The binder covered a surface made almost entirely of loops on a YbhB/YbcL family Raf kinase inhibitor-like protein. This surface included a run of three prolines, a methionine, several polar and charged side chains, and a phenylalanine from a strand. The binder was a helical miniprotein of 72 residues. Nothing was measured in a laboratory: every structure was predicted, and every effect was judged from the modelled interface.

Target sequence: MATQVMALDITSPAFKDGERIPVKYTADGDDMSPPLNWSRVENASEYVLICDDPDAPGGTFTHWIMYNIPSGFTSLPAGVRQEEELDYGAIQSKNSMGNPGYNGPSPPPGKPHRYIFKLYALDARLNLPAGITKDQLLTAMKGHVIAEGSLTGIYGR

Starting binder sequence: RKITEEDLKNFDNNEVMRKYFVESYKEIGDPELMLADLEKIFTPNGKNKGVDKEEAKKFARIILERVKELAQ

Predicted structure:
């Protein structure tokens, strides 16, 4: 089907899908973003990355929103800067903590939470401005997603 | 930097974060752990970011009392 969203493979050298996120990448450690790798999507014009905790008290808590990721990228290093605009043109919205970029897990004591890093490959450059919300980003992406994949890390206190 | 009324307004307007802390407080009721988490929000990682540590503690206590009030 011409409108099917293909699977893409997203991984981390720091943890395997379904495994514990090392403390370095959490609020209990250095609170830095984990390193990520993904398979190249031939026809992608850009990528979007969103990290959500669907298990958070009070509803989904968003830990990372990055869009306008260049089509030539197949990885992000650990410790992406917490800045609204990055040197290579990607843009980071405020996460649910109110900061641009990544903030790591800080779940209340109890059952471990899932932290889902979802990557989207888009068939067009959307030219979205800085300062948009997650809902605005998702709305703008509708009809442009050609591939997606996810990597889930677990963290509990 | 010093905490301002804008910082409090930003917390008040962040429904997701507010609900997160209120619901977490209702489940666990651990004010010391929550205070520590709130302090981290207002002193983000990185050498050139965030609020002075003493200001962050003051603000975290103000927010914790608001969370307690909302959780009742």
């Amino acid at each position: 089907m011409a409108t099917q969203v293909m699977a893409l493979d997203i991984t981390s050298p720091a943890f395997k899908d379904g495994e514990r996120i090392p403390v370095k990448y959490t609020a209990d450690g250095d609170d830095m973003s984990p390193p990520l790798n993904w398979s190249r999507v031939e026809n992608a014009s850009e990528y979007v990355l969103i990290c959500d905790d669907p298990d958070a008290p009070g509803g989904t808590f968003t830990h990372w929103i990055m869009y306008n990721i260049p089509s030539g990228f197949t990885s992000l290093p650990a410790g992406v800067r917490q800045e609204e605009e990055l040197d290579y043109g990607a843009i980071q919205s405020k996460n649910s903590m109110g900061n641009p970029g990544y903030n790591g897990p800080s779940p209340p004591p109890g059952k471990p939470h899932r932290y889902i890093f979802k990557l989207y490959a888009l068939d067009a450059r959307l030219n979205l401005p800085a300062g948009i919300t997650k809902d605005q980003l998702l709305t703008a992406m509708k009809g442009h997603v050609i591939a997606e994949g996810s990597l889930t890390g677990i963290y509990g206190r | 930097r010093k905490i301002t009324e804008e910082d409090l307004k930003n917390f008040d307007n962040n429904e997701v974060m507010r609900k997160y802390f209120v619901e977490s407080y209702k489940e666990i009721g651990d004010p010391e752990l929550m205070l520590a988490d709130l302090e981290k929000i207002f002193t983000p990682n990185g050498k050139n970011k965030g609020v002075d540590k003493e200001e962050a503690k003051k603000f975290a206590r103000i927010i914790l009392e608001r969370v307690k009030e909302l959780a009742q």

In the starting model, the binder's second helix placed Tyr20 against target Ala56, Pro57, Phe61 and Pro108, and Met17 against target Met97. Its third helix reached target Ala27, Asp31, Met97, Pro109 and Arg157. Each step mutated the running best, initially this design, and was compared with it.

Step 1 changed Ser24 to Gly and Glu27 to Pro in the binder's second helix, and was predicted to be severely damaging. Both original residues had only grazed target Pro57, with Ser24 also near target Pro108, yet the variant could not be placed reliably on the target. Glycine and proline both tend to destabilize helices, so the cause may have been a disturbed fold.

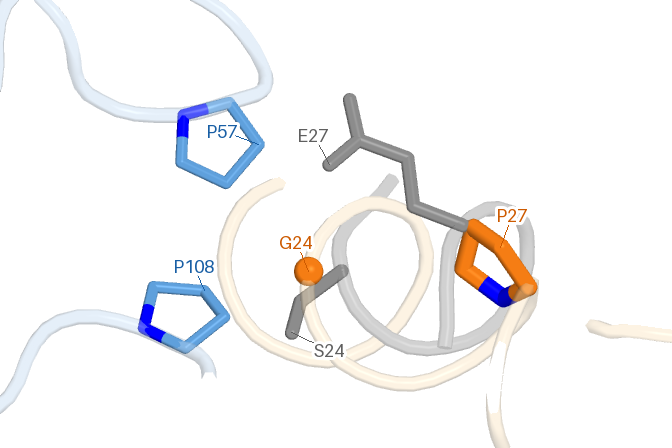
Ser24 to Gly and Glu27 to Pro near target Pro57 and Pro108, with old side chains in gray, new ones in orange and target residues in blue. These views use one predicted model apiece and draw its polar contacts as dashes; the discussion ignores those that don't recur across predictions.

In step 2, Tyr20 to Gln and Ile41 to Thr gave a variant predicted to bind far worse. Besides its broad packing, Tyr20 had hydrogen bonded to the backbone of target Ser106, while Ile41 in the third helix had rested on target Met97. No dependable binding arrangement emerged. The smaller, more polar replacements probably offered too little hydrophobic surface, although their effects could not be separated.

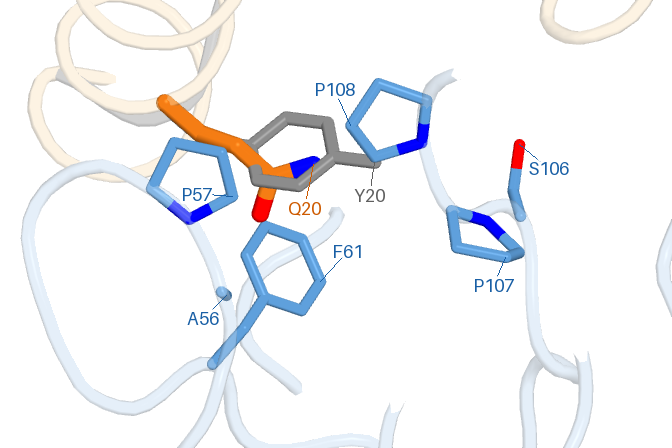
Tyr20 to Gln among target Ala56, Pro57, Phe61 and Ser106 through Pro108.

Step 3, the single mutation Met17 to Trp, was predicted to be highly damaging. The flexible methionine had lain against target Met97, and with tryptophan the binder's placement became uncertain. A large, rigid ring may not have fitted the available space.

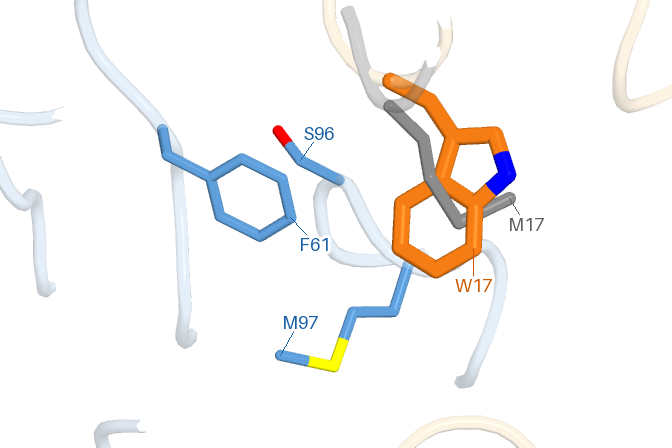
Met17 to Trp beside target Phe61, Ser96 and Met97.

Step 4 combined Lys19 to Glu with Asp37 to Ser, and predicted binding was much worse. Lys19 in the second helix had skimmed target Pro57 and Gly58, whereas Asp37 in the third had formed a salt bridge with target Arg157. Without a trustworthy model of the new complex, it was unclear whether the charge reversal or the small serine was responsible.

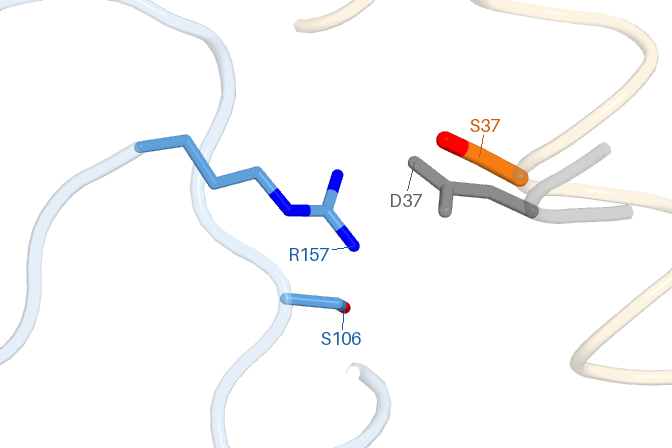
Asp37 to Ser near target Ser106 and Arg157, with the variant superimposed on the earlier design's pose.

Asn14 to Gly and Lys40 to Ile, made together in step 5, were predicted to be strongly damaging. Asn14, in a binder loop, had hydrogen bonded to the backbone of target Ser96, and Lys40, in the third helix, to that of target Ala27. The variant had no well-defined position on the target. Neither new side chain could supply such a bond, and glycine may also have loosened the loop.

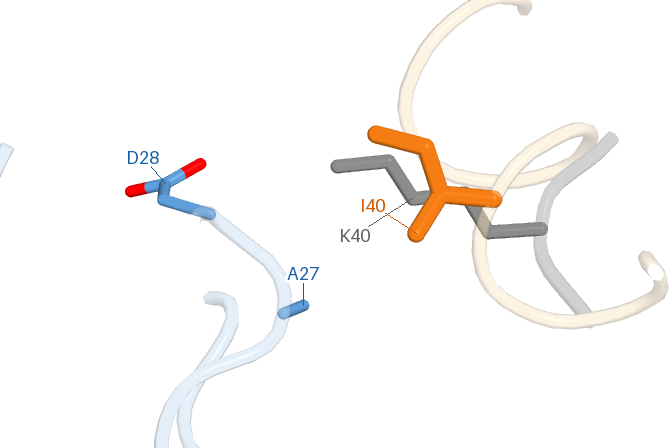
Lys40 to Ile next to target Ala27 and Asp28.

Step 6 changed Ile28 to Leu in the second helix and was predicted to be advantageous. Isoleucine had contacted target Pro109, and leucine reached both Pro108 and Pro109. Moving the branch point away from the backbone probably let a side chain of the same size cover the proline rings more fully. This variant became the running best.

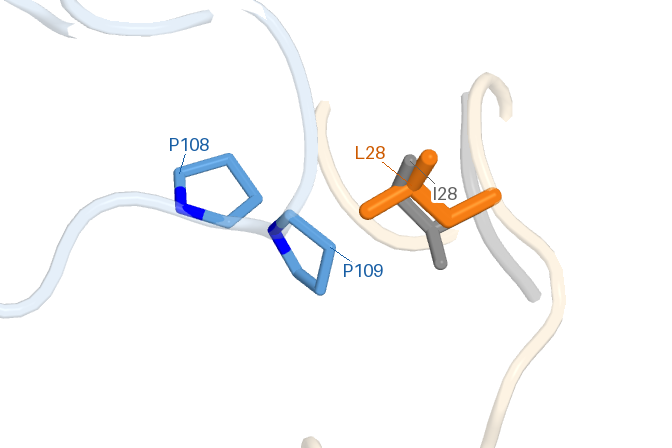
Ile28 to Leu alongside target Pro108 and Pro109.

Step 7 introduced Asp37 to Phe and Pro44 to Ala in the third helix, and the design was predicted to bind far better. Position 37 gave up its salt bridge with target Arg157 and instead lay against target Pro107 and Pro108. Position 44 shifted from target Asn99 to Ala27. Elsewhere, binder Glu27, Lys40 and Asn45 gained packing against target Pro57, Arg157 and Met97, respectively. Binder Leu28 and Leu33 lost their respective contacts with target Pro108 and Pro109, and Lys40 lost its backbone hydrogen bond.

Aromatic rings pair well with proline rings, and alanine suits a helix better than proline does, so either mutation could have contributed. Both were carried forward.

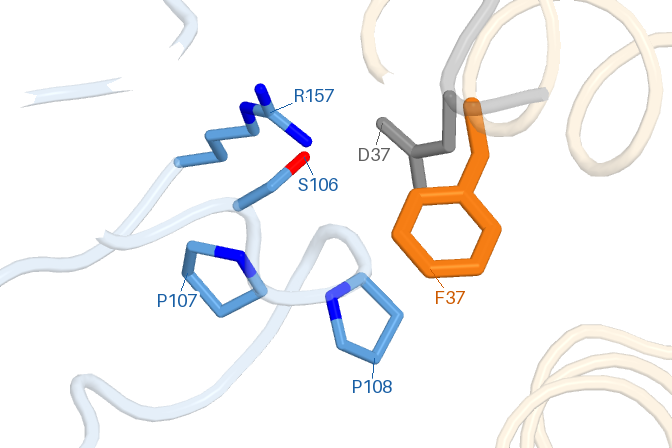
Asp37 to Phe near target Ser106, Pro107, Pro108 and Arg157, with the old binder superimposed on the new pose.

In step 8, Lys19 to Ala with Phe37 to Ile was predicted to be very damaging. Position 19 stayed at the fringe of target Pro57 and Gly58. Ile37 touched target Pro109 in place of Pro107 and Pro108, and binder Lys40 lost contact with target Arg157. Removal of the aromatic ring seemed the likelier cause, though the mutations were not tested apart.

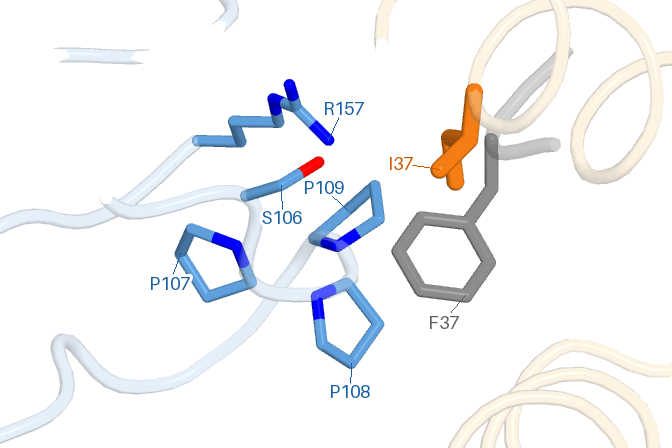
Phe37 to Ile beside target Ser106 through Pro109 and Arg157.

Step 9 paired Asn14 to Tyr with Ala44 to Lys, and the result was expected to bind much worse. Tyr14 kept the backbone hydrogen bond to target Ser96, added one to Asn95, and leaned on Ser96 and Gly98. Lys44 exchanged packing against target Ala27 for a bond to the backbone of target Gly29, and binder Met17 reached target Phe61. However, binder Ile41 left target Met97, and binder Lys49 lost its hydrogen bond to target Asn99. The bulkier residues may have made their new contacts at the expense of more useful ones.

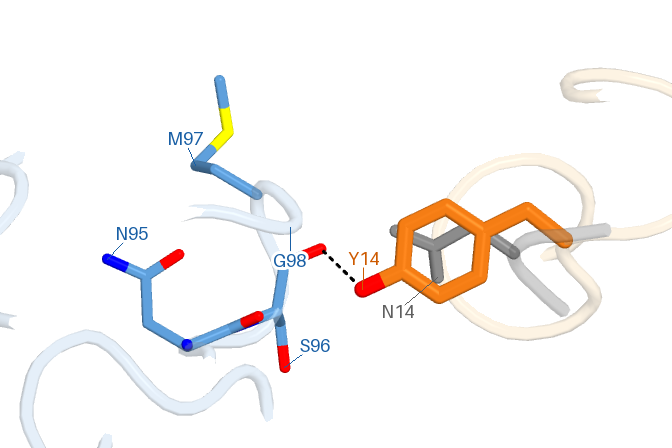
Asn14 to Tyr at target Asn95, Ser96, Met97 and Gly98.

For step 10, Ser24 to Arg and Lys49 to Arg, the predicted effect was severely damaging. Ser24 had sat against target Pro108, and Lys49, in a binder loop, had hydrogen bonded to target Asn99. No reliable complex was obtained. Arginine may have been too large for position 24, but a cost at position 49 could not be excluded.

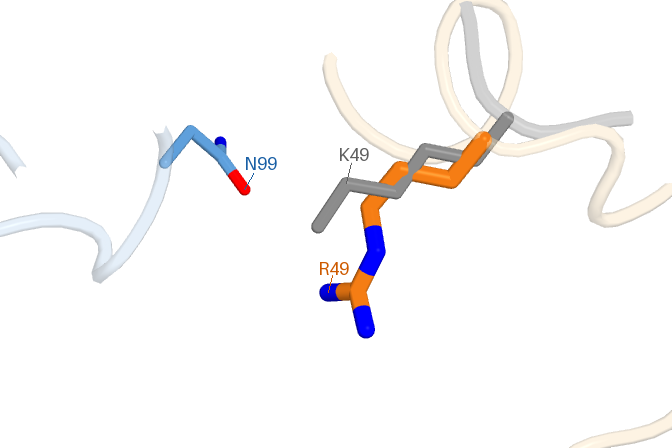
Lys49 to Arg near target Asn99, with the variant superimposed on the earlier design's pose.

Step 11 changed Ile41 to Glu and Ala44 to Ile, and the variant was predicted to bind worse. Ile41 had packed against target Met97 and Ser106, whereas Glu41 formed a hydrogen bond with Ser106 and a salt bridge with target Arg157. Ile44 stayed on target Ala27. Binder Lys19 and Phe37 picked up target Gly58 and Pro109, respectively, while binder Asn45 lost its hydrogen bond to target Asn99. The new polar contacts may not have repaid the lost hydrophobic packing and the cost of stripping water from a charge.

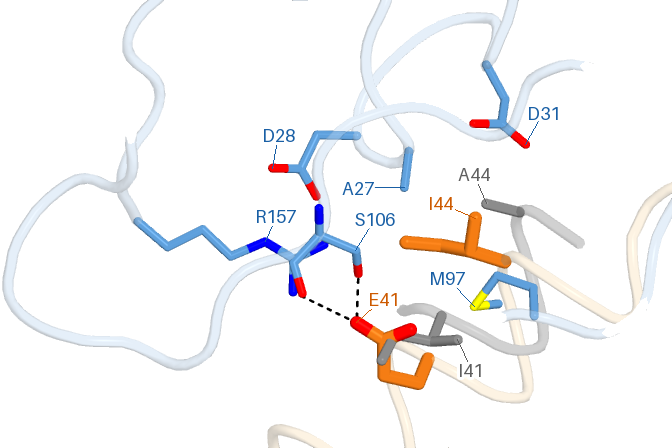
Ile41 to Glu and Ala44 to Ile with target Ala27, Asp28, Asp31, Met97, Ser106 and Arg157.

Tyr20 to Leu and Glu23 to Leu, both in the second helix, made up step 12 and were predicted to be damaging. Leu20 retained target Pro57 and Phe61 but lost Ala56, Pro108 and the backbone bond to Ser106. Leu23 retained target Pro57 but lost Gly58. Nearby on the binder, Met17 and Lys19 gained contacts, while Val16, Ser24 and Glu27 lost some. Leucine apparently could not span the target's loops as tyrosine had, although position 23 may have shared the cost.

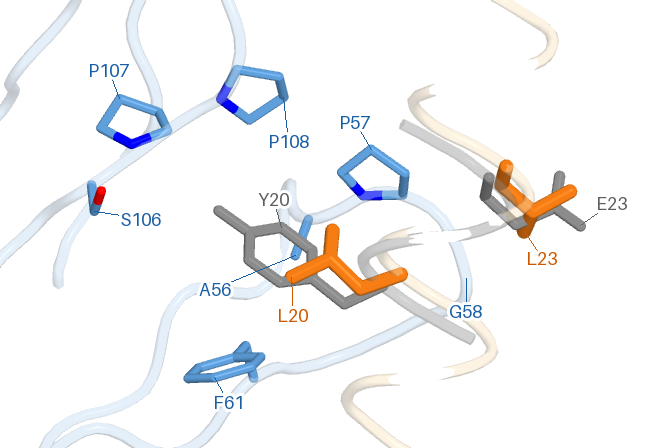
Tyr20 to Leu and Glu23 to Leu among target Ala56 through Gly58, Phe61 and Ser106 through Pro108.

Step 13, Phe37 to Met with Lys40 to Phe, made predicted binding far worse. Met37 held target Pro108 but not Pro107. Lys40 had formed a salt bridge with target Asp28 and lain along target Arg157 despite their like charges, whereas Phe40 only brushed that region. Both reduced proline coverage and the missing salt bridge were plausible causes.

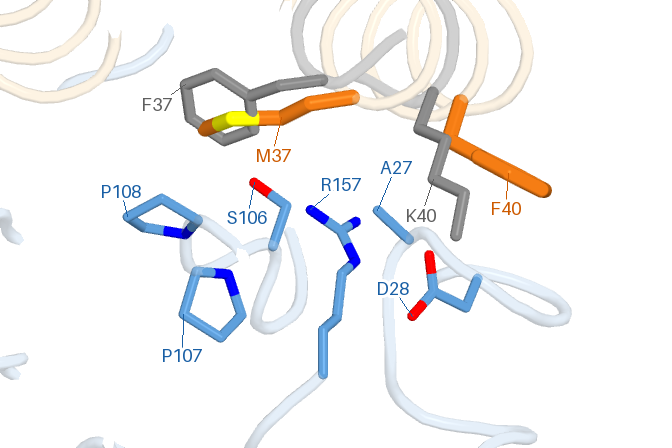
Phe37 to Met and Lys40 to Phe near target Ala27, Asp28, Ser106 through Pro108 and Arg157.

In step 14, Met17 to Leu and Arg18 to Lys in the second helix were predicted to be advantageous. Leu17 kept the contact with target Met97 and added Phe61, while neither residue at position 18 engaged the target consistently. Binder Lys19 and Leu28 gained packing against target Gly58 and Pro108, respectively, and binder Val16 lost target Ser96. The contacts suggested a better fit for the compact leucine, though it was not tested alone. Both mutations entered the running best.

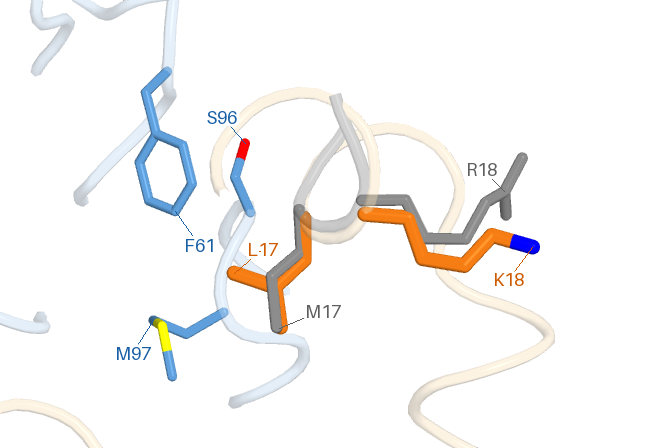
Met17 to Leu and Arg18 to Lys with target Phe61, Ser96 and Met97.

Step 15 changed Asn45 to Asp in the third helix and Asn48 to Arg in the following loop, and was predicted to be tolerated, with essentially no change. Asp45 preserved the packing against target Met97 and the hydrogen bond to target Asn99. Arg48 replaced a hydrogen bond to target Gln82 with packing against Gln82 and Asn99 and a bond to the backbone of target Tyr102. Binder Ile41 lost target Ser106. These exchanges may have balanced out, and the running best was retained.

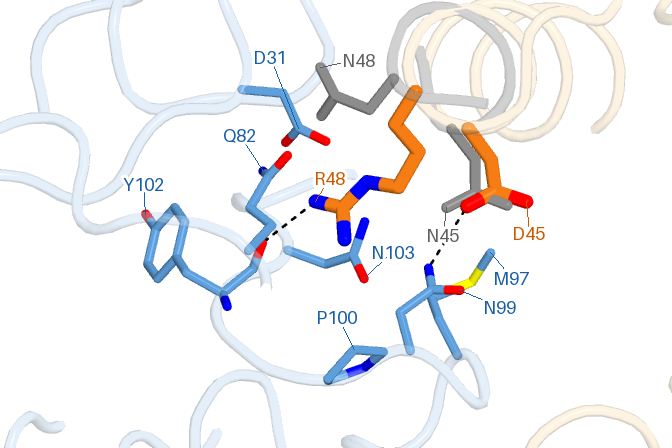
Asn45 to Asp and Asn48 to Arg among target residues including Gln82, Met97, Asn99 and Tyr102.

Step 16 combined Ile41 to Leu with Asn48 to Arg, and the variant was predicted to bind about as well as the running best. Leu41 covered target Met97 and Ser106 as isoleucine had. In place of the hydrogen bond to target Gln82, Arg48 packed against target Asp31 and Gln82, formed a salt bridge with Asp31, and bonded to the backbones of Asp31 and Tyr102. Binder Asn45 gained a hydrogen bond to target Asn103, while binder Leu17 lost target Met97. The contacts did not clearly explain why these additions brought no gain, and neither mutation was kept.

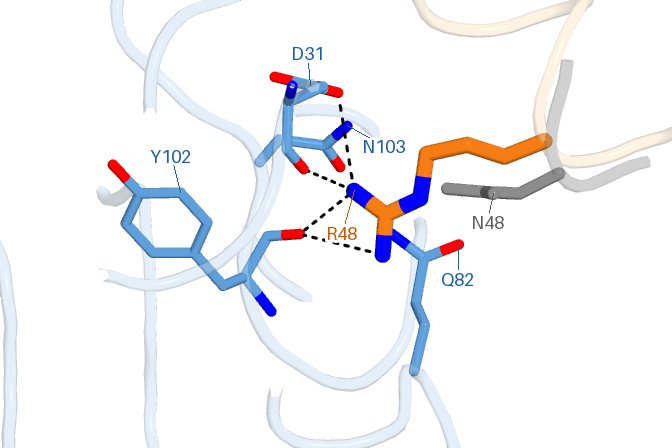
Asn48 to Arg near target Asp31, Gln82, Tyr102 and Asn103.

The best design overall came from step 14 and carried Met17 to Leu, Arg18 to Lys, Ile28 to Leu, Asp37 to Phe and Pro44 to Ala. It was predicted to bind far better than the starting design, and its interface was modelled with confidence.

Final binder sequence: RKITEEDLKNFDNNEVLKKYFVESYKELGDPELMLAFLEKIFTANGKNKGVDKEEAKKFARIILERVKELAQ

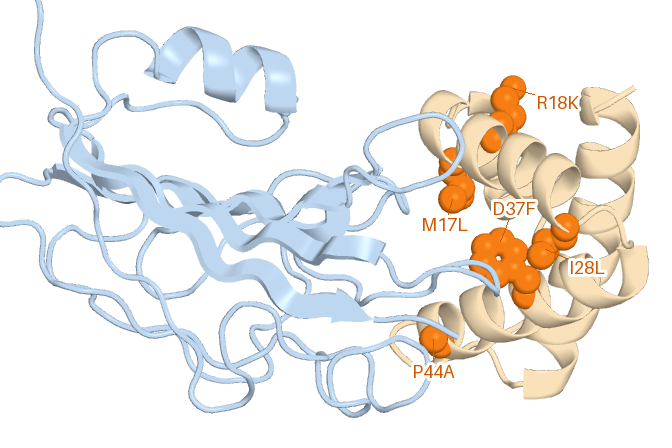
The whole final complex, with the target in pale blue, the binder in pale orange and the side chains that differ from the start as orange spheres.

Taken together, the predictions favored a binder that covered the target's prolines, Phe61 and Met97 with well-fitted aromatic and aliphatic side chains. These were tyrosine at binder position 20, spanning the loops around target Pro57 and Pro108; phenylalanine at 37 and leucine at 28, on the proline run; leucine at 17, against target Phe61 and Met97; and isoleucine or leucine at 41. Around this core, the favored design had small residues at binder positions 24 and 44, with polar contacts from its Asn14, Lys40, Asn45 and Lys49 to target Ser96, Asp28 and Asn99. Binder positions 45 and 48 accepted charged replacements without benefit.

Most mutations came in pairs, so these preferences were largely inferred. Within that limit, the predictions argued against helix-breaking residues in the second helix, tryptophan at 17, bulky replacements at 14, 24 or 44, loss of the aromatic ring at 20 or 37, hydrophobic residues at 40, and polar residues at 41. Extra hydrogen bonds and salt bridges did not improve predicted binding where existing packing against the target was lost.